# Substitutions in a minibinder against a Fusarium ketoreductase domain protein

The starting design is a 63-residue minibinder that lays its third helix across a largely nonpolar surface of a ketoreductase (KR) domain-containing protein from Fusarium oxysporum.

Target sequence: MLILRELVSNPLASCFLVGGFGGLGKALAVWLVERRAKHLVFLSRSGMAESKFSAELGAMGCSVITVKGSVNNLEDVEDAIKKAPCPIRGVFHFFMVQMDSPLLDMTWKDWKDASEPKVNGTWNLHRALHGQPLDHFWLASSIVTVTYQPGQGNYKARRTFIESFCQYRHSLGLPTFVLSICGTKTSDTWQR

Starting design: DIGYEEISEEDKEEMIRQYEEMAESLDPEEREKALKRLERSRNDPRELFEAFILLQLDYYASQ

This is the structural model for those sequences.
């Protein structure tokens, strides 16, 4: 399996970025292009890359294809994969779980409703990329709460999906890497 | 977007601490860029989170 630098600089690889051209999406795209990425495919609900931004990346030698769609719609994910100019070897899925209510007002249902669409979209990526020789599948989620407590019960409960998903893919011999979100031990999470 | 209003000052300080610690493992040129990004981002939790994500990618790309 290629290390991240070798994947990003591979001229015969596409990088699949899930999410829009928000601040993080643009920052990730620039990070990749500065490291000689040649093909980026975006899937986002708005579908709109600013033409100036896409042209700037193109001037740096990177083609950008933007697909309007939702990761929660399997057909949209499949369409983005089909439109990639080269095989997808890296996926960057940085999804958000936002807490729209103060903690005192947050119910399990509120948390679940905010989280489940992102969970379902992650599973759609897993299914649609079946049989692709991925080198990297990177996940990151929003920072909601970080605790440094012995036992880590609250922390693990809030991150259980990402850890379970990573463990499951590793049991199948598939790459999955999770970026640390403050308080996460890198060696336990990142190589799985 | 990410809900950053929920990040405590204590969590922000820990994120900055981890950021600086990880940046020390980078080559001098990359470390300088990372620390400049941190200084621009310190007072905006959203930008700080984004900077931390990019630092981690820099770290793993250097491995």
């Amino acid at each position: 399996m290629l290390i991240l630098r070798e994947l990003v600089s591979n001229p015969l690889a596409s990088c699949f970025l899930v999410g829009g051209f928000g601040g993080l999406g643009k920052a990730l795209a620039v990070w990749l292009v500065e490291r000689r990425a040649k093909h980026l495919v975006f899937l986002s609900r708005s579908g709109m890359a600013e033409s100036k931004f896409s042209a700037e990346l193109g001037a740096m030698g990177c083609s950008v294809i933007t697909v309007k769609g939702s990761v929660n719609n399997l057909e949209d994910v499949e369409d983005a994969i089909k439109k990639a100019p080269c095989p997808i070897r890296g996926v960057f899925h940085f999804f958000m779980v936002q807490m729209d209510s103060p903690l005192l007002d947050m119910t399990w249902k509120d948390w679940k409703d905010a989280s489940e669409p992102k969970v379902n979209g992650t599973w759609n990526l897993h299914r649609a990329l079946h049989g692709q020789p991925l080198d990297h599948f990177w996940l990151a989620s929003s920072i909601v709460t970080v605790t440094y407590q012995p036992g880590q019960g609250n922390y693990k409960a809030r991150r259980t999906f990402i850890e379970s998903f990573c463990q499951y893919r590793h049991s199948l011999g598939l790459p999955t890497f999770v970026l640390s979100i403050c308080g996460t031990k890198t060696s336990d999470t990142w190589q799985r | 977007d990410i809900g950053y209003e929920e990040i405590s000052e204590e969590d922000k300080e820990e994120m900055i601490r981890q950021y600086e610690e990880m940046a020390e493992s980078l080559d001098p040129e990359e470390r300088e860029k990372a620390l400049k990004r941190l200084e621009r981002s310190r007072n905006d939790p959203r930008e700080l989170f984004e900077a931390f994500i990019l630092l981690q990618l820099d770290y793993y790309a250097s491995q």

All structures and binding effects here are computed, not measured.

Along binder helix 3, I53, L54, L57, Y60 and A61 cover a patch that includes target L24, W31, F94, W138 and L179. Binder D58 hydrogen bonds to target W31 and, like binder E30, forms a salt bridge with target R35. Each variant is compared with its parent, the best design at that point, and substitutions always refer to the binder.

## The middle of helix 3 and its surroundings

M15A/F49A/Q56Y leaves computed binding about the same. Binder A15 gives up methionine's contacts with target I143 and C182, and A49 no longer reaches target I181. Binder Y56 stays against target L179 but loses glutamine's hydrogen bond to the target S180 backbone. The pose shifts, and the contacts do not explain why these losses cost so little. The starting design remains the parent.

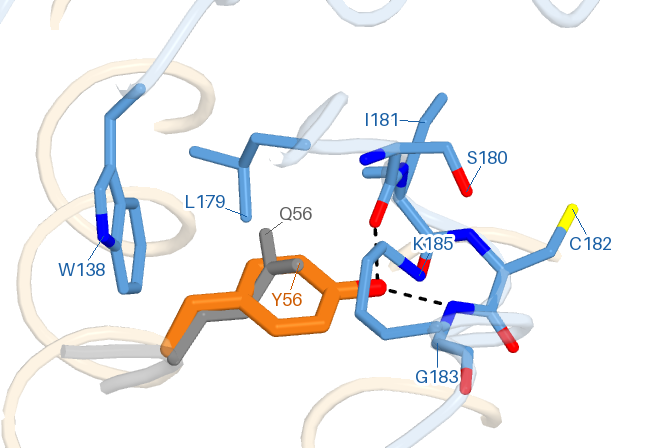
Q56Y beside target L179, S180 and I181, with the old side chain gray, the new one orange and target residues blue. In every panel, a dashed line is a polar contact in that particular model; the discussion ignores those that don't recur across predictions.

E50I/F52Y is predicted to strengthen binding and becomes the parent. Binder I50 lies against target G23 and L24 as glutamate did, though without the hydrogen bond to the target L24 backbone. Binder position 52 only grazes the target before and after. A nonpolar side chain at 50 plausibly avoids the cost of partly burying a charge, but neither substitution is tested alone.

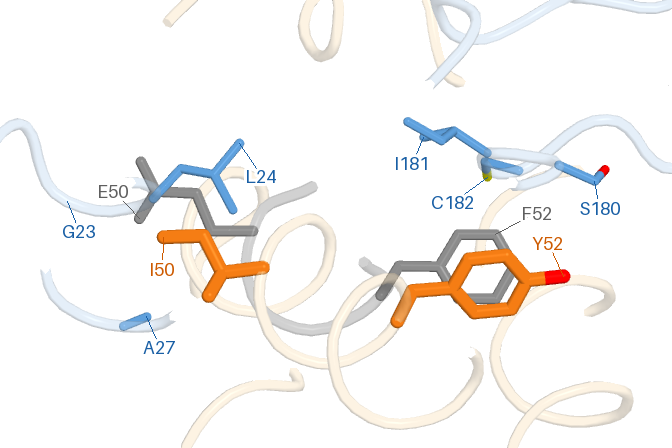
E50I/F52Y with target G23, L24, S180 and C182.

With G3N/I50G/Q56M, computed binding goes down. Binder G50 keeps only a trace of contact with target L24, M56 loses the hydrogen bond to target S180, and N3 is peripheral. The binder shifts, breaking its E30 salt bridge to target R35. Glycine removes packing surface and tends to destabilize helices, and either effect could contribute.

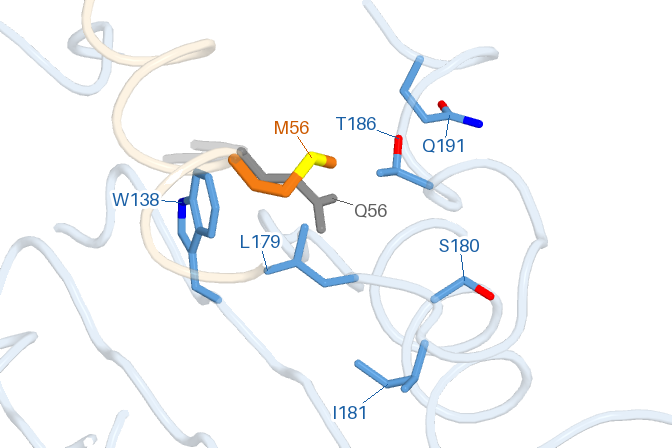
Q56M near target W138, L179 and S180.

I2F/F49H/I53F raises computed binding and is carried forward. Binder F53 retains isoleucine's contacts with target L24, F94 and L179 and adds target L28 and I181. Binder position 2, previously marginal, now meets target F21, L24 and I181, while H49 trades target I143 and I181 for C182. In the shifted pose, binder L57 also reaches target L28. Fuller coverage of the nonpolar surface is a likely reason, though the credit cannot be divided.

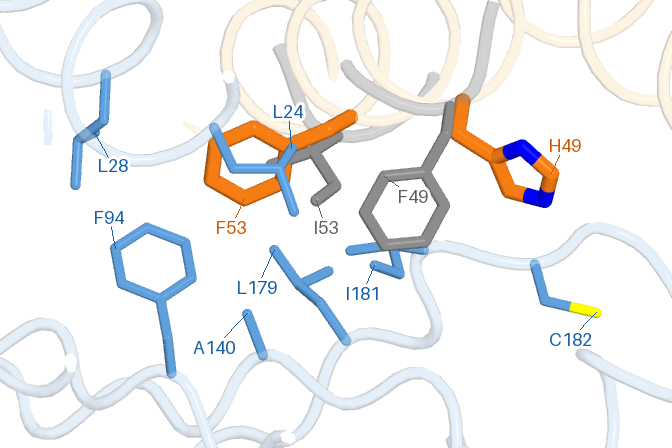
I53F and F49H among target L24, L28, F94, L179 and C182.

## The end of helix 3 and the N-terminal region

H49Y/D58E/A61E is predicted to weaken binding greatly. Binder Y49 leaves target C182 for I181 and the S141 backbone, and E58 preserves aspartate's polar links. Binder E61 gains a salt bridge to target R35 but loses alanine's contacts with target L4 and W31 and its backbone hydrogen bond with target R5. The pose moves, possibly because a carboxylate suits that nonpolar spot poorly.

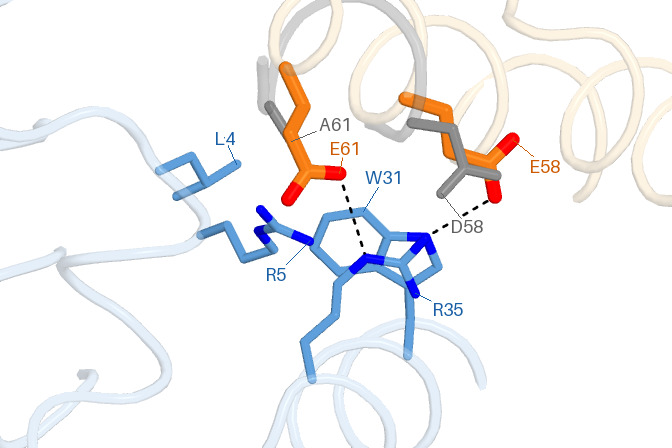
A61E and D58E beside target L4, R5, W31 and R35.

G3A/D11E makes no appreciable difference to computed binding, so the parent stays. Binder A3 just brushes target Q98, and position 11 has no stable target contact with either acid. Small changes at the margin of the interface would be expected to matter little.

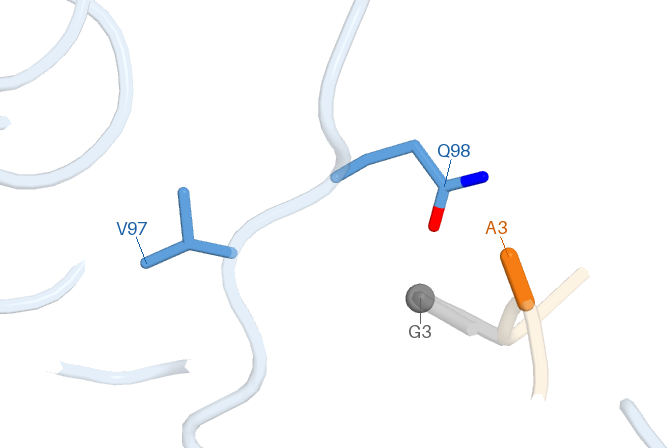
G3A next to target V97 and Q98.

For E5P/L57H, computed binding falls sharply. The variant cannot be placed reliably on the target, so its contacts are unknown. In the parent, binder E5 has no lasting target contact, whereas L57 nestles among target L28, W31 and W138. A polar imidazole in that cluster is the likelier cause, although proline may also alter the loop.

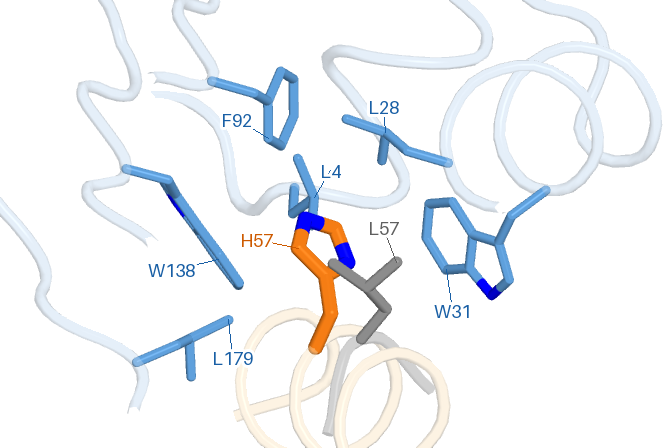
L57H, laid onto the parent's pose, among target L28, W31 and W138.

D11E/Y60F/A61M lowers computed binding. Binder F60 keeps target W138 and L179 but exchanges target F177 for W190. Binder M61 retains alanine's neighbors and spreads onto target R5 and R35. Elsewhere, binder L57 loses target L28, and binder Q18 loses its hydrogen bond to the target G183 backbone. Since D11E appeared harmless earlier, the missing hydroxyl at 60 or the added bulk at 61 is more suspect.

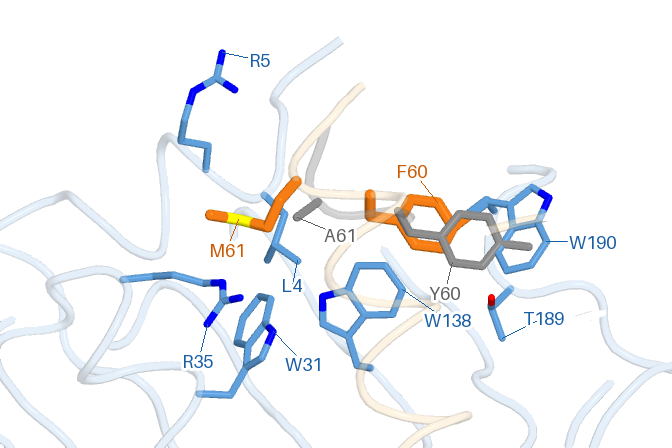
A61M and Y60F with target L4, W31, W138 and W190.

F53Y/D58Y is predicted to weaken binding severely, and no dependable pose emerges. Binder Y53 brings a hydroxyl to a position surrounded by nonpolar target side chains in the parent. Binder Y58 removes the charge that pairs with target R35. Either change could account for the loss.

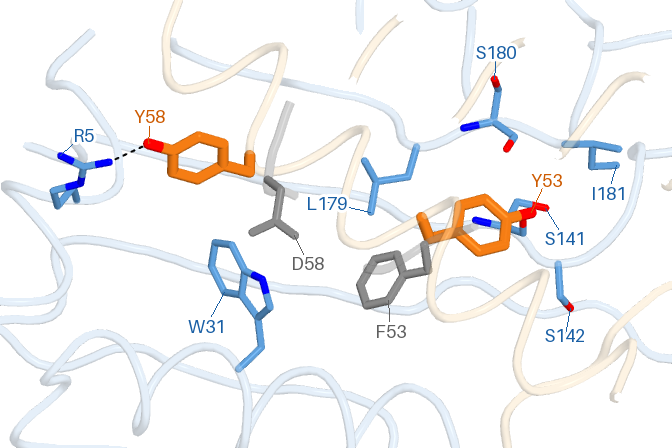
F53Y/D58Y with target R5, W31, L179 and I181.

Computed binding also drops steeply with L57R/A61M, which leaves the binder's placement uncertain. An earlier variant containing A61M still had a defined pose, so suspicion falls mainly on arginine. It would put a charge where the parent's leucine meets target L28, W31 and W138.

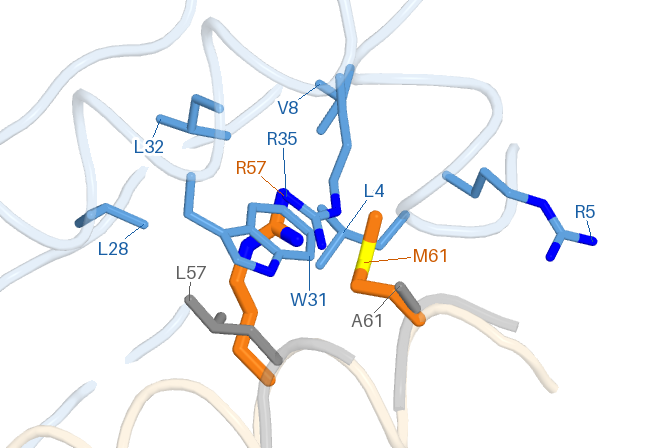
L57R/A61M, superimposed on the parent's pose, near target L4, L28, W31 and R35.

## The N-terminal loop and the face of helix 3

Y4L/E6Y is predicted to strengthen binding, and the variant becomes the parent. Binder L4 settles against target L24, where tyrosine had no persistent contact, while position 6 still has no stable partner. Binder F2 loses target I181 and gains target Q98. The new leucine contact may extend the nonpolar interface, though an indirect effect of Y6 cannot be excluded.

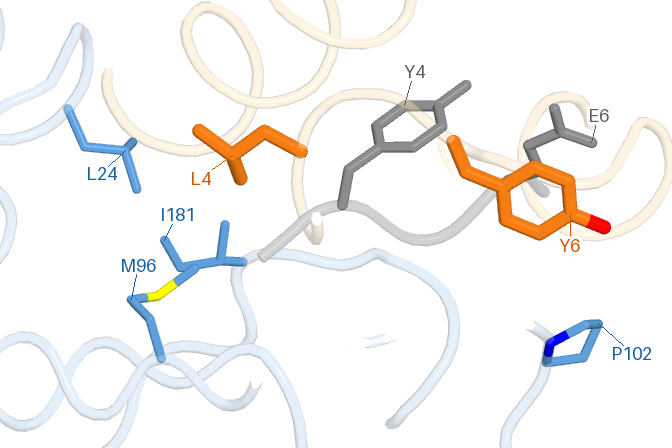
Y4L/E6Y with target L24, M96, P102 and I181.

With H49K/F53L, computed binding goes down. Binder K49 only skims target I181, where histidine rested against both I181 and C182. Binder L53 keeps target L24 and L179 but swaps target L28 and F94 for A140 and I181. The pose shifts, and binder F2 and L4 lose target Q98 and L24, respectively. Leucine may fill this site less well than a phenyl ring, with lysine possibly adding to the loss.

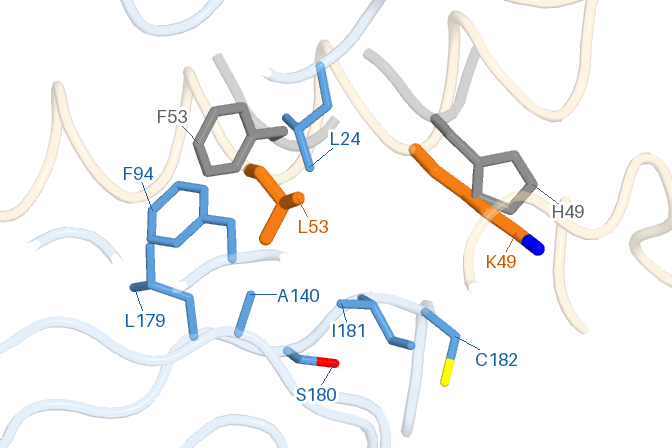
F53L and H49K among target L24, F94, A140, L179 and I181.

L4V/L57K brings a large fall in computed binding and yields no trustworthy pose. Valine shortens the binder side chain that reaches target L24, and lysine introduces a charge facing target L28, W31 and W138. Variants with histidine, arginine and lysine at 57 all fare alike, which suggests a need for a nonpolar residue, although each carries a second substitution.

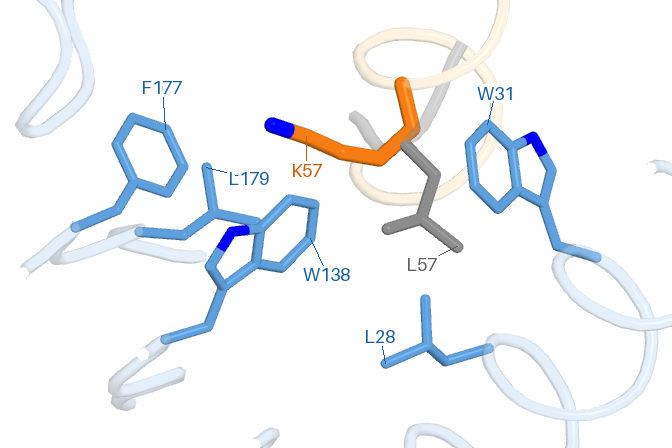
L57K with target L28, W31, W138 and L179.

Y52M/D58N/A61I is predicted to weaken binding markedly. Binder N58 hydrogen bonds to target W31 and R35 but cannot form the salt bridge. Binder I61 adds contact with target R35 and loses the backbone hydrogen bond with target R5. Although binder M52 sits more firmly on target I181 than tyrosine did, the pose shifts and the loop lets go of target Q98 and L24. Lost charge at 58 and a branched side chain at 61 are both plausible causes.

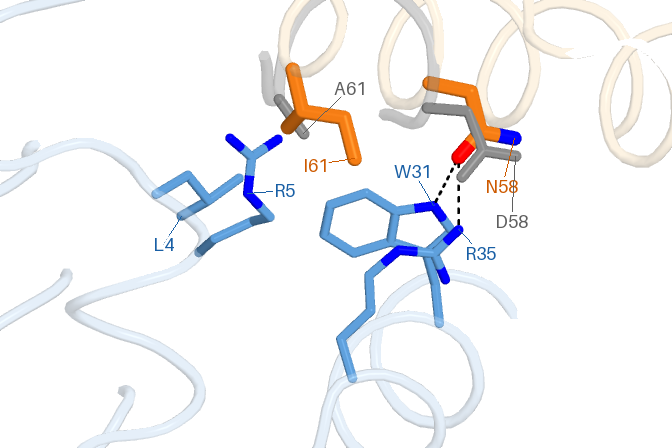
A61I and D58N beside target L4, R5, W31 and R35.

R46M/I50N sends computed binding far down. Binder M46 loses arginine's faint contact with target G23, and N50 only grazes target G23 and L24, which isoleucine covered. The binder moves, and its L4 comes off target L24. Together with the glutamate and glycine designs, this suggests that position 50 prefers a substantial nonpolar side chain.

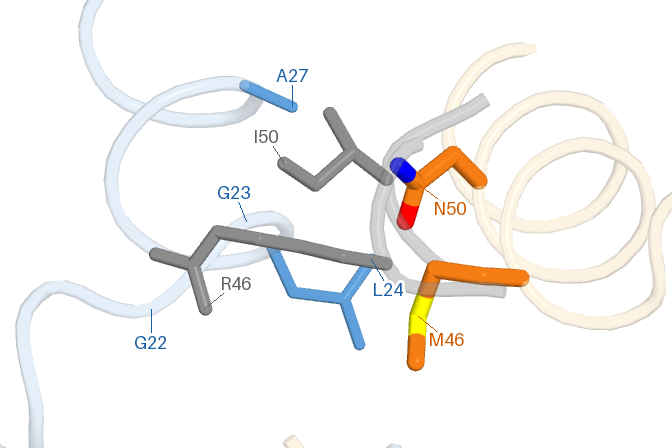
I50N and R46M near target G22, G23, L24 and A27.

## The interface as a whole

The best design carries I2F/Y4L/E6Y/F49H/E50I/F52Y/I53F. It is predicted to bind far more strongly than the starting design, and its interface is modelled with confidence.

Final design: DFGLEYISEEDKEEMIRQYEEMAESLDPEEREKALKRLERSRNDPRELHIAYFLLQLDYYASQ

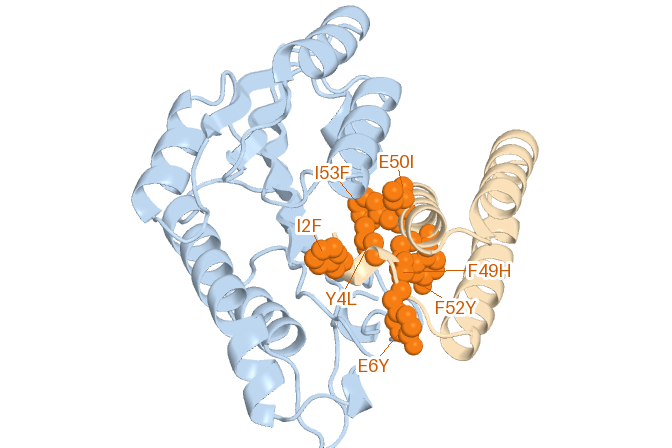
The final complex, with the target pale blue, the binder pale orange and side chains that differ from the start as orange spheres.

The predictions favor a continuous nonpolar face on binder helix 3, though every positional preference is inferred from combined substitutions. That face has isoleucine at 50 against target G23 and L24, phenylalanine at 53 among target L24, L28, F94 and L179, and leucine at 57 between target L28, W31 and W138. Binder L54, never varied, and Y60 extend it. Nonpolar loop residues at 2 and 4 appear to help, and histidine is accommodated at 49.

Near the helix end, the predictions favor aspartate at 58, paired with target W31 and R35, and a small alanine at 61, whose backbone bonds to target R5. The changes to avoid are those seen in variants with weaker computed binding: polar or charged residues at 50 or 57, glycine at 50, leucine or tyrosine at 53, loss of the charge at 58, and larger side chains at 61.